# A nanobody against a bacterial HEPN domain-containing protein

The target, a HEPN domain-containing protein from bacteria: MKKQAKAWLNSARDDLGVVEEIINRDDLTHMVAFHCQQAVEKSFKAVLEEYEQAVPRVHDLITLRHQIEKYIRLEVESDLLNQLNELYIDARYPSDFGLLPGGKPPKELAQKMHHLARKICETIEQS

The starting nanobody, numbered sequentially rather than by an antibody scheme: DVQLVESGGGLVQPGGSLRLSCAASESIAGWSIVAWYRQGPGEQRELVAVIKDDGIALYADSVKGRFTISRDNAKNMVYLLMSNLRPEDTAVYYCNRVSKTPWGQGTQVTVSS

Predicted starting complex, target first:
Amino acid sequence: MKKQAKAWLNSARDDLGVVEEIINRDDLTHMVAFHCQQAVEKSFKAVLEEYEQAVPRVHDLITLRHQIEKYIRLEVESDLLNQLNELYIDARYPSDFGLLPGGKPPKELAQKMHHLARKICETIEQS
Amino acid sequence: DVQLVESGGGLVQPGGSLRLSCAASESIAGWSIVAWYRQGPGEQRELVAVIKDDGIALYADSVKGRFTISRDNAKNMVYLLMSNLRPEDTAVYYCNRVSKTPWGQGTQVTVSS
């Protein structure tokens, strides 16, 4: 694996580290969603770094998933991935220091996002 | 091993402000995430703010709008600007690379009238 692809995965692991520290905090589910999105984005970018010359400056997980499909097979629930993508976008509107316009994801959804992000990162690390 | 030295704590009245500093023994430019934590009397250490290498910051609800995390990669420093302090903010404050570095001694913040 290229040095830069490993760097993407190491950075993804940093985001998962935050999630693992806070997954049981009901008041921090917005941070869980944000960092899960970041871990998935960086894992997808690690694949692009390994097989292509340039990594796009894109945060959209659906776009990135389509780009990596020719290099790896991932079992990903599309609806959950899209939810994660949308919650990241909401967190980027900075008028309220991490408040989401529609509130925070429920803890059960945050846990599903964590499982998804961890599975994606592990699958890519092993490929 | 990386060492972190927190400073800037003290005794302050409610409504007051403090700026905490965290000095790292190595370059922080490669650190994708840095966080501030706090531990109140009889409580577990809890994360209160994170800042990414691209400058995006996120906060716990209890501190949003009052605390600002920042980083200065050139000086190997992480900061926490605390304003409108409340007695509930009384704690020992720590910075860390999200549990990837040994914990420093922290810096005590006491908010009391």
């Amino acid at each position: 694996m290229k040095k830069q692809a490993k760097a993407w995965l190491n950075s993804a692991r940093d985001d998962l580290g935050v999630v693992e520290e806070i997954i049981n905090r009901d008041d921090l589910t917005h941070m869980v969603a944000f960092h899960c999105q970041q871990a998935v984005e960086k894992s997808f970018k690690a694949v692009l770094e390994e097989y292509e010359q340039a990594v796009p400056r894109v945060h959209d997980l659906i776009t990135l998933r389509h780009q990596i499909e020719k290099y790896i097979r991932l079992e990903v629930e599309s609806d959950l991935l899209n939810q994660l993508n949308e919650l990241y976008i909401d967190a980027r509107y900075p008028s309220d220091f991490g408040l989401l316009p529609g509130g925070k994801p429920p803890k059960e959804l945050a846990q599903k996002m964590h499982h998804l992000a961890r599975k994606i990162c592990e699958t890519i690390e092993q490929s | 091993d990386v060492q972190l030295v927190e400073s800037g704590g003290g005794l302050v009245q409610p409504g007051g402000s403090l700026r905490l500093s965290c000095a790292a023994s190595e370059s922080i430019a490669g650190w994708s995430i840095v966080a501030w934590y706090r531990q109140g009397p009889g409580e577990q250490r809890e994360l209160v703010a994170v800042i990414k290498d691209d400058g995006i910051a996120l906060y716990a609800d209890s501190v949003k709008g009052r605390f600002t995390i920042s980083r200065d990669n050139a000086k190997n420093m992480v900061y926490l600007l605390m304003s409108n302090l409340r007695p509930e903010d009384t704690a020992v404050y720590y910075c860390n690379r999200v549990s990837k570095t040994p914990w420093g001694q922290g810096t005590q913040v006491t908010v009391s009238s």

Every structure and outcome here was computed, with the effect of each change inferred from a predicted interface rather than measured.

## CDR2 and the target's M31 and F34

We began by checking L58->R in silico, and it looked like a major binder downgrade. In the starting design, our baseline, this CDR2 leucine lay against the target's M31 and F34. With arginine, the model could not place the nanobody with confidence. Presumably a charged side chain was a poor match for those two nonpolar neighbors.

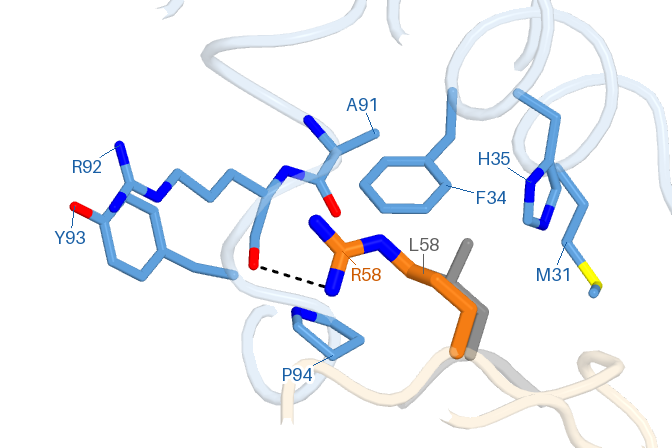
L58->R near the target's M31 and F34, with the old side chain gray, the new one orange and target residues blue. The close-ups each come from a single predicted structure, whose polar contacts are dashed; only those that persist from model to model count as bonds in the text.

In this model, the next change, I56->F, appeared to leave the binder better at binding the target. Isoleucine had rested against the target's F34 and R92. Phenylalanine kept both partners, and the binder's D54 gained a salt bridge to that arginine. A flat ring can lie against both another ring and an arginine side chain, which may explain the gain. F56 joined the baseline.

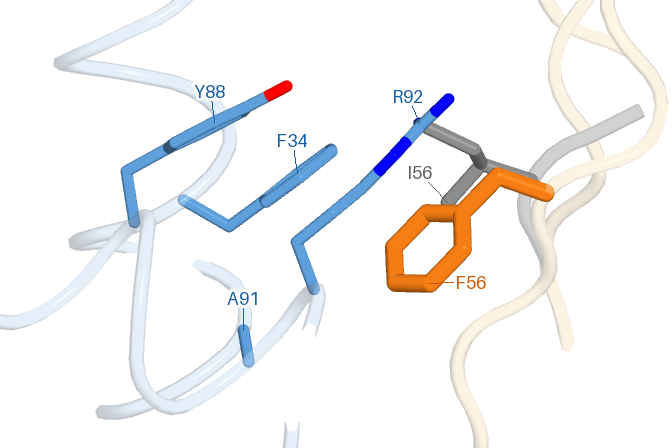
I56->F with the target's F34, Y88, A91 and R92.

## CDR1 at the target's D14, D15 and V18

The I33->G variant's predicted affinity for the target decreased sharply. This CDR1 isoleucine had touched the target's D14, D15 and V18, and glycine gave no reliable complex. Removing the side chain altogether may have left a gap, or made the loop too flexible.

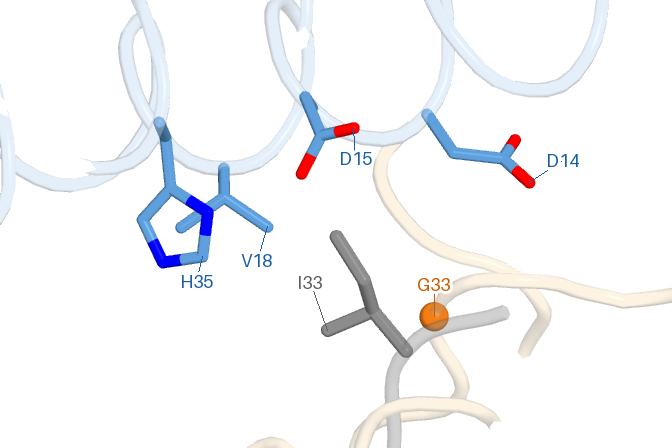
I33->G with the target's D14, D15, V18 and H35.

## Along CDR2

We checked Y59->E in silico, and it looked like a downgrade. The binder's Y59 had hydrogen-bonded to the target's H30 through its backbone, and glutamate did the same. The differences lay elsewhere. The binder's A60 and D61 picked up contacts with the target's L28, D27 and K104, while its K100 lost a salt bridge to the target's D14. Perhaps the nanobody had shifted, gaining on one side at a greater cost on the other.

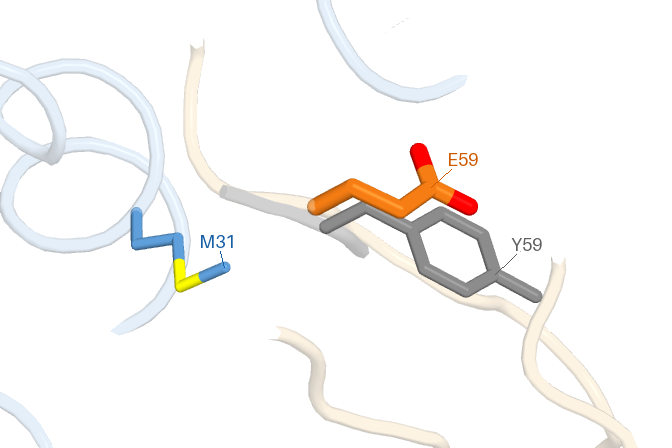
Y59->E near the target's M31.

In the model, F56->E appeared to leave the binder much worse at binding. The ring's contacts with the target's F34 and R92 gave way to a complex too uncertain to interpret. Glutamate could in principle pair with arginine, but it offered little nonpolar surface in place of the ring.

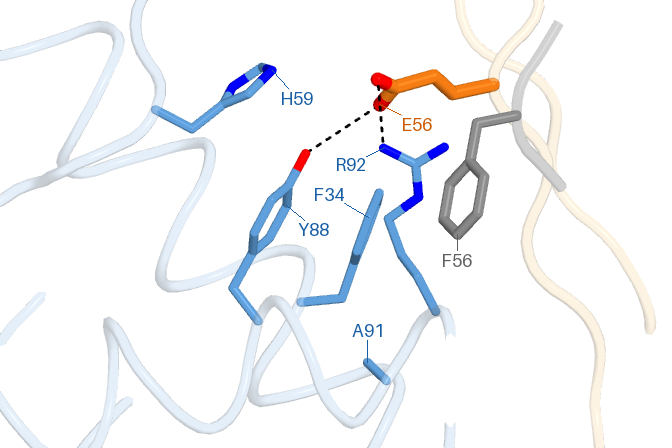
F56->E with the target's F34, A91 and R92.

The V50->E variant's computed affinity decreased. The binder's valine had only grazed the target's V18 and H35, whereas glutamate reached that histidine and hydrogen-bonded to it. In CDR3, S99 gained a backbone hydrogen bond to the target's E21, and V98 lost touch with the target's G17. The new bonds may not have repaid the cost of tucking a charge into the interface.

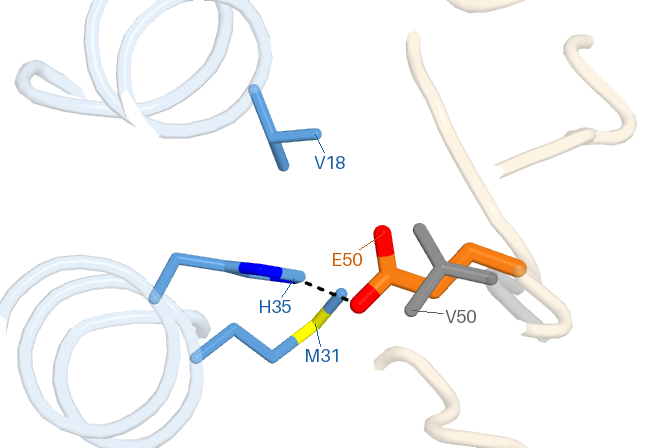
V50->E with the target's V18, M31 and H35.

Checked in silico, Y59->R looked like a downgrade. The backbone bond to the target's H30 survived, and the binder gained contacts with the target's K104 and E21, but its K100 again let go of the target's D14. Since opposite charges at position 59 had similar effects, the loss of tyrosine probably mattered more than the sign of the charge.

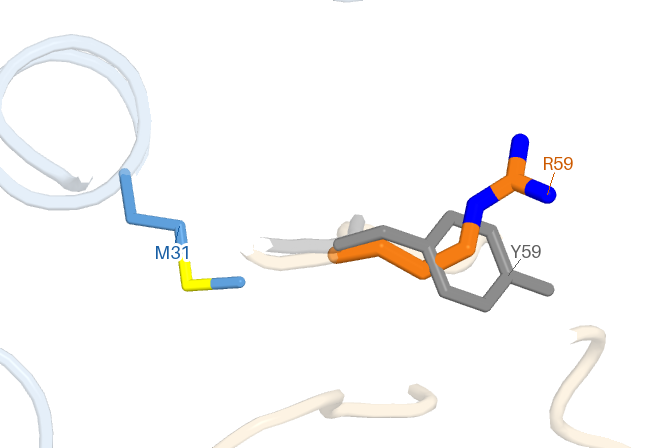
Y59->R near the target's M31.

## The binder's side chains around the target's V18

In this model, V98->H appeared to leave the binder far worse at binding. The CDR3 valine had sat against the target's G17 and V18, and with histidine no dependable binding position emerged. A larger, polar ring plausibly did not fit so close to the target's helix.

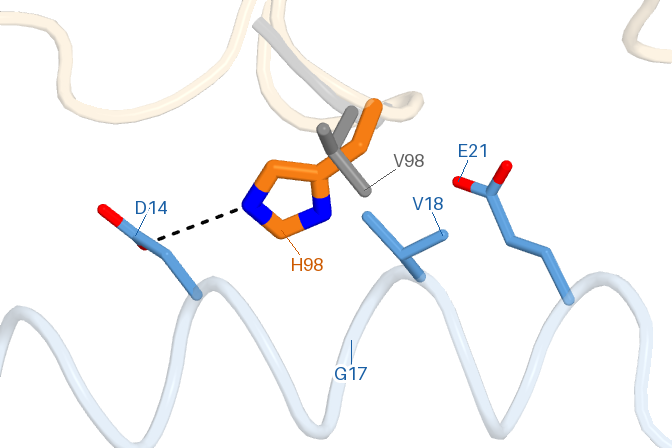
V98->H with the target's D14, G17, V18 and E21.

The V50->I variant's predicted affinity fell steeply. Isoleucine turned a glancing contact with the target's H35 into a firm one. However, the binder's L47 lost its backbone hydrogen bond to the target's R25, and its V98 came away from the target's G17. Both replacements at position 50 were larger than valine, so I suspect they propped the surfaces apart, though the contacts did not explain why one extra carbon cost so much.

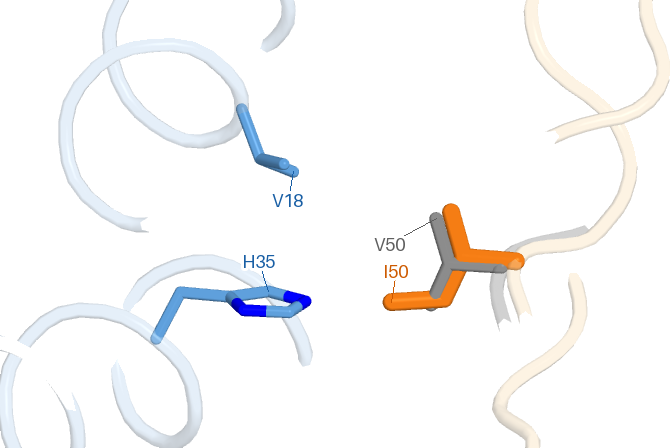
V50->I with the target's V18 and H35.

## CDR1 at the target's S11 and D14

We checked S32->N in silico, and it looked like an upgrade. The binder's serine had hydrogen-bonded to the target's D14. Asparagine instead lay against both S11 and D14 on the target, while the binder's K100 lost some packing against that aspartate. The longer polar side chain may have covered this polar patch better, although the contacts gave no decisive reason. N32 joined F56 in the baseline.

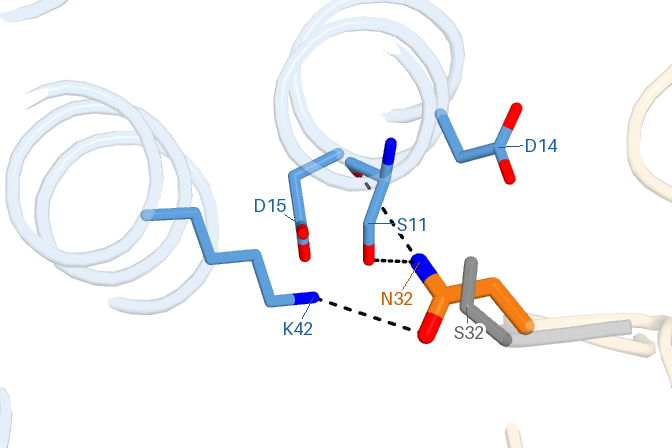
S32->N with the target's S11, D14, D15 and K42.

## CDR2 at the target's R92 and H30

In the model, F56->R appeared to leave the binder worse at binding. Arginine stayed against the target's F34 and added hydrogen bonds to its Q38 and Y88. But the ring's contact with the target's R92 was gone, as was the salt bridge from the binder's D54 to that residue. Bringing one positive charge near another may have outweighed the new bonds.

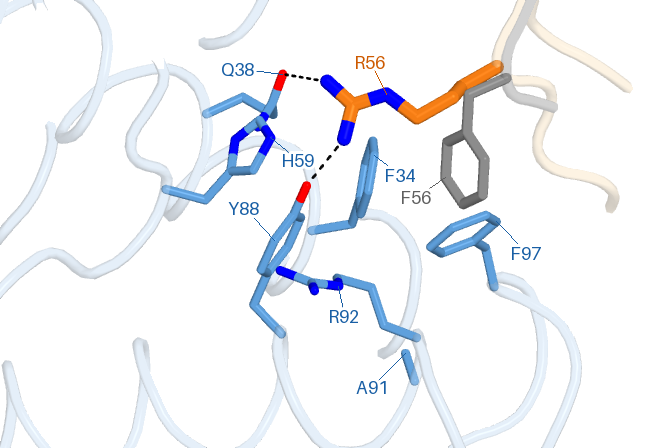
F56->R with the target's F34, Q38, Y88 and R92.

The F56->E variant's predicted affinity, now on the baseline carrying N32, decreased sharply. This time we had a structure to read. Glutamate formed a salt bridge with the target's R92, but the binder's D54 lost its own, and position 56 no longer touched the target's F34. In effect, one salt bridge replaced another while the aromatic contact disappeared, which probably accounted for the drop.

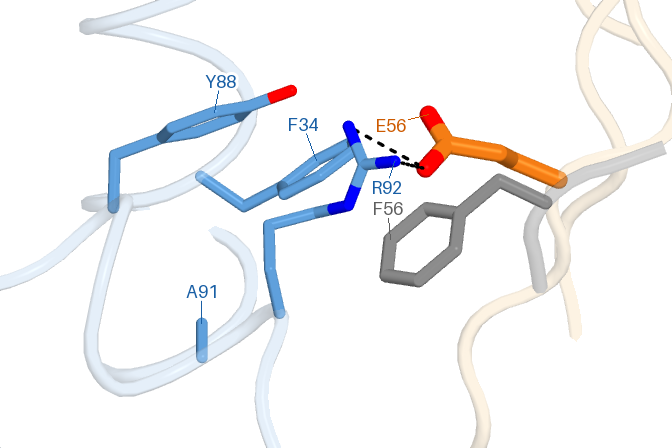
F56->E with the target's F34, Y88, A91 and R92.

Checked in silico, Y59->I looked like a large downgrade. The backbone bond to the target's H30 persisted, and the binder's A60 gained a contact with the target's L28, so the contacts did not explain the result. With acidic, basic and aliphatic replacements all scoring below tyrosine, its ring may have been supporting the nanobody's own shape.

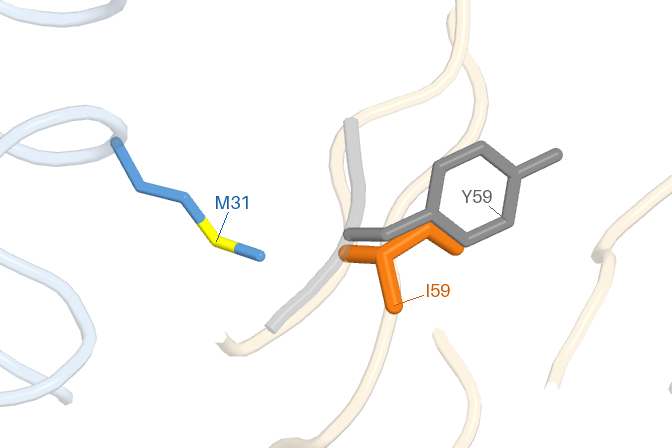
Y59->I near the target's M31.

## CDR1 and CDR2 at the target's D15 and H35

In this model, I33->T appeared to leave the binder better at binding. Of isoleucine's partners on the target, D14, D15 and V18, threonine kept only the valine. Meanwhile the binder's N32 gained a hydrogen bond to the target's D15, and its K52 bonded to the target's H35 and no longer sat close to the like-charged K42 of the target. Unlike glycine, threonine retained a side chain, and its smaller, more polar shape may have let its neighbors settle beside the aspartates. T33 entered the baseline alongside N32 and F56.

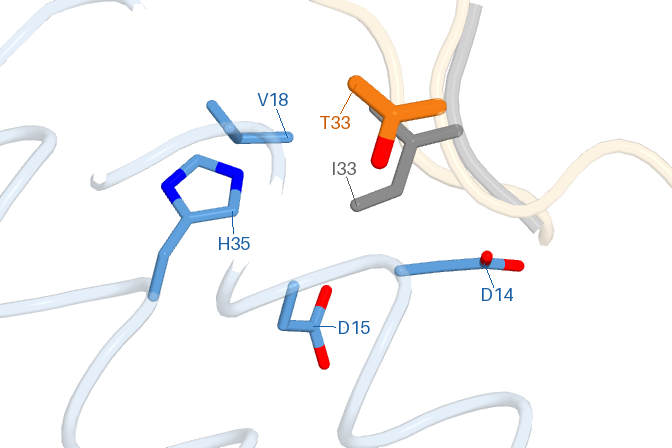
I33->T with the target's D14, D15, V18 and H35.

The K52->Y variant's computed affinity dropped substantially. The binder's lysine had made a salt bridge to the target's D15, touched its F34 and hydrogen-bonded to its H35. Tyrosine reached all three and the target's Q38 as well, but the salt bridge became an ordinary hydrogen bond. The binder's N32 and T33 also lost their packing against the target's D14 and V18, respectively. The ring seemed to sacrifice a charge pair while crowding CDR1.

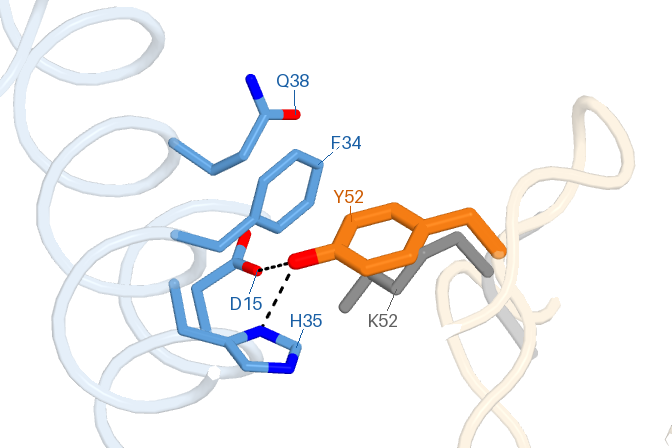
K52->Y with the target's D15, F34, H35 and Q38.

## The target's V18, M31 and F34

We checked V98->K in silico, and it looked like a severe downgrade. The binder's valine had rested on the target's V18, and lysine left the model unsure where the nanobody belonged. As with histidine, the likely problem was a bigger, polar side chain at a close, nonpolar contact, even with target acids nearby.

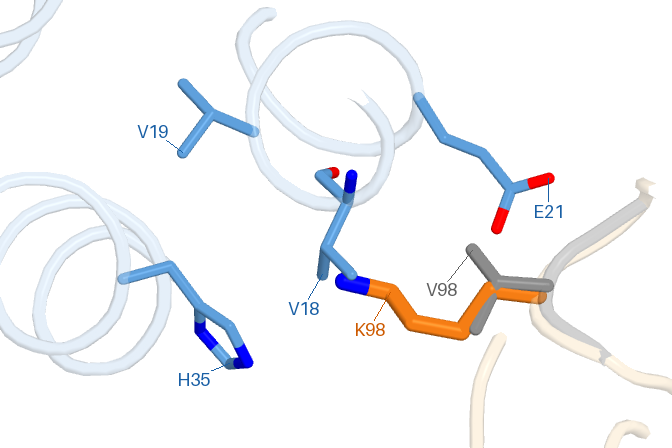
V98->K, laid onto the earlier design's pose, with the target's V18, V19, E21 and H35.

In the model, L58->R on the updated baseline appeared to leave the binder much worse at binding. Leucine had still been covering the target's M31 and F34, and arginine again produced no trustworthy complex. The three changes carried forward had apparently not eased the need for a nonpolar side chain here.

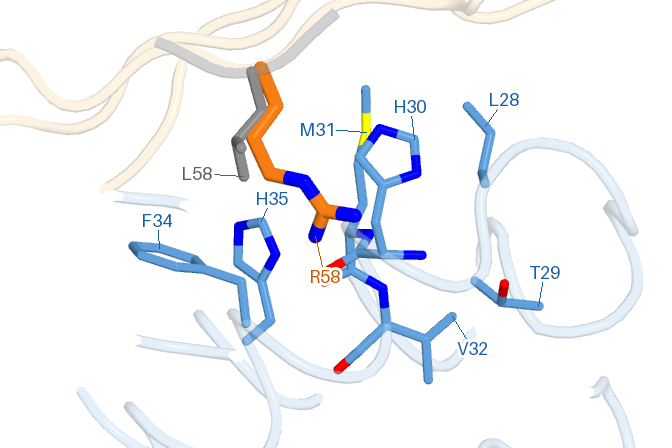
L58->R, laid onto the earlier design's pose, with the target's H30, M31, F34 and H35.

The T33->S variant's predicted affinity was roughly maintained. The binder's threonine had packed against the target's V18, whereas serine only brushed that residue and the target's D15 and H35. Firm packing at this position therefore seemed dispensable, provided a small side chain remained. The baseline kept threonine.

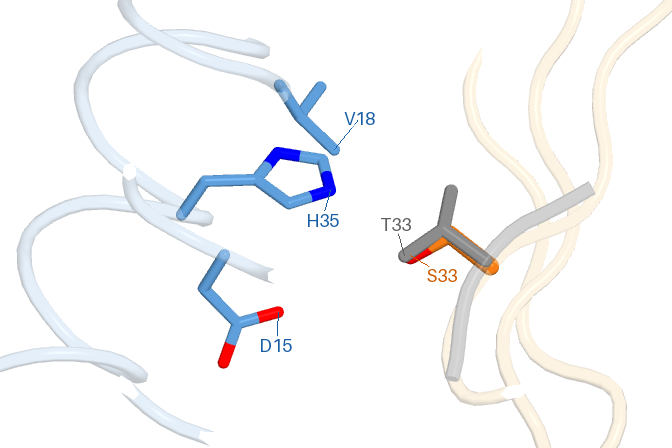
T33->S with the target's D15, V18 and H35.

## The whole interface

The best design carried I56->F, S32->N and I33->T. It had a confidently modelled interface and was predicted to bind far better than the start.

Its sequence: DVQLVESGGGLVQPGGSLRLSCAASESIAGWNTVAWYRQGPGEQRELVAVIKDDGFALYADSVKGRFTISRDNAKNMVYLLMSNLRPEDTAVYYCNRVSKTPWGQGTQVTVSS

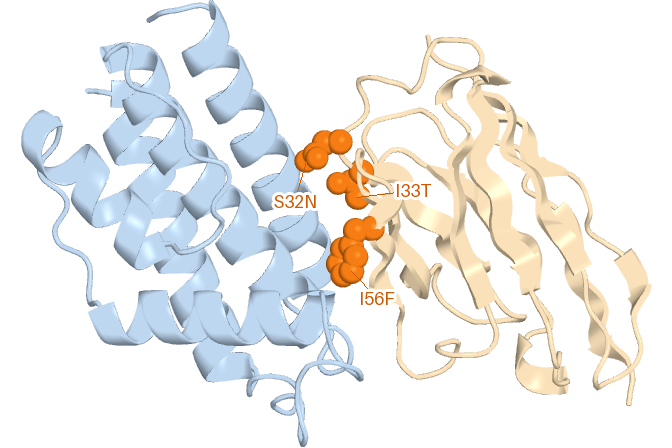
The final complex, with the target pale blue, the binder pale orange and the side chains that differ from the start as orange spheres.

So what did this target want? The predictions favored nonpolar cover over its M31, F34 and V18. On the binder, that meant leucine at 58, compact valines at 50 and 98, and an aromatic ring at 56 against the target's F34, A91 and R92.

Around the target's D14 and D15, they favored polar partners: asparagine at binder position 32, a small threonine or serine at 33, and lysine at 52. They also favored keeping the binder's Y59, although its bond to the target came from the backbone.

Further salt bridges joined the binder's E46, D54, D61 and K100 to the target's R25, R92, K104 and D14, respectively, and the binder's Y37 and S99 hydrogen-bonded to the target's E21. Those binder positions were never varied, so their individual worth remained unknown.

The predictions argued against charges at binder positions 56, 58 and 98, extra bulk at 50 and 98, tyrosine at 52 and glycine at 33. An added hydrogen bond or salt bridge was no guarantee of better predicted binding, especially when it came at the expense of contacts already in place.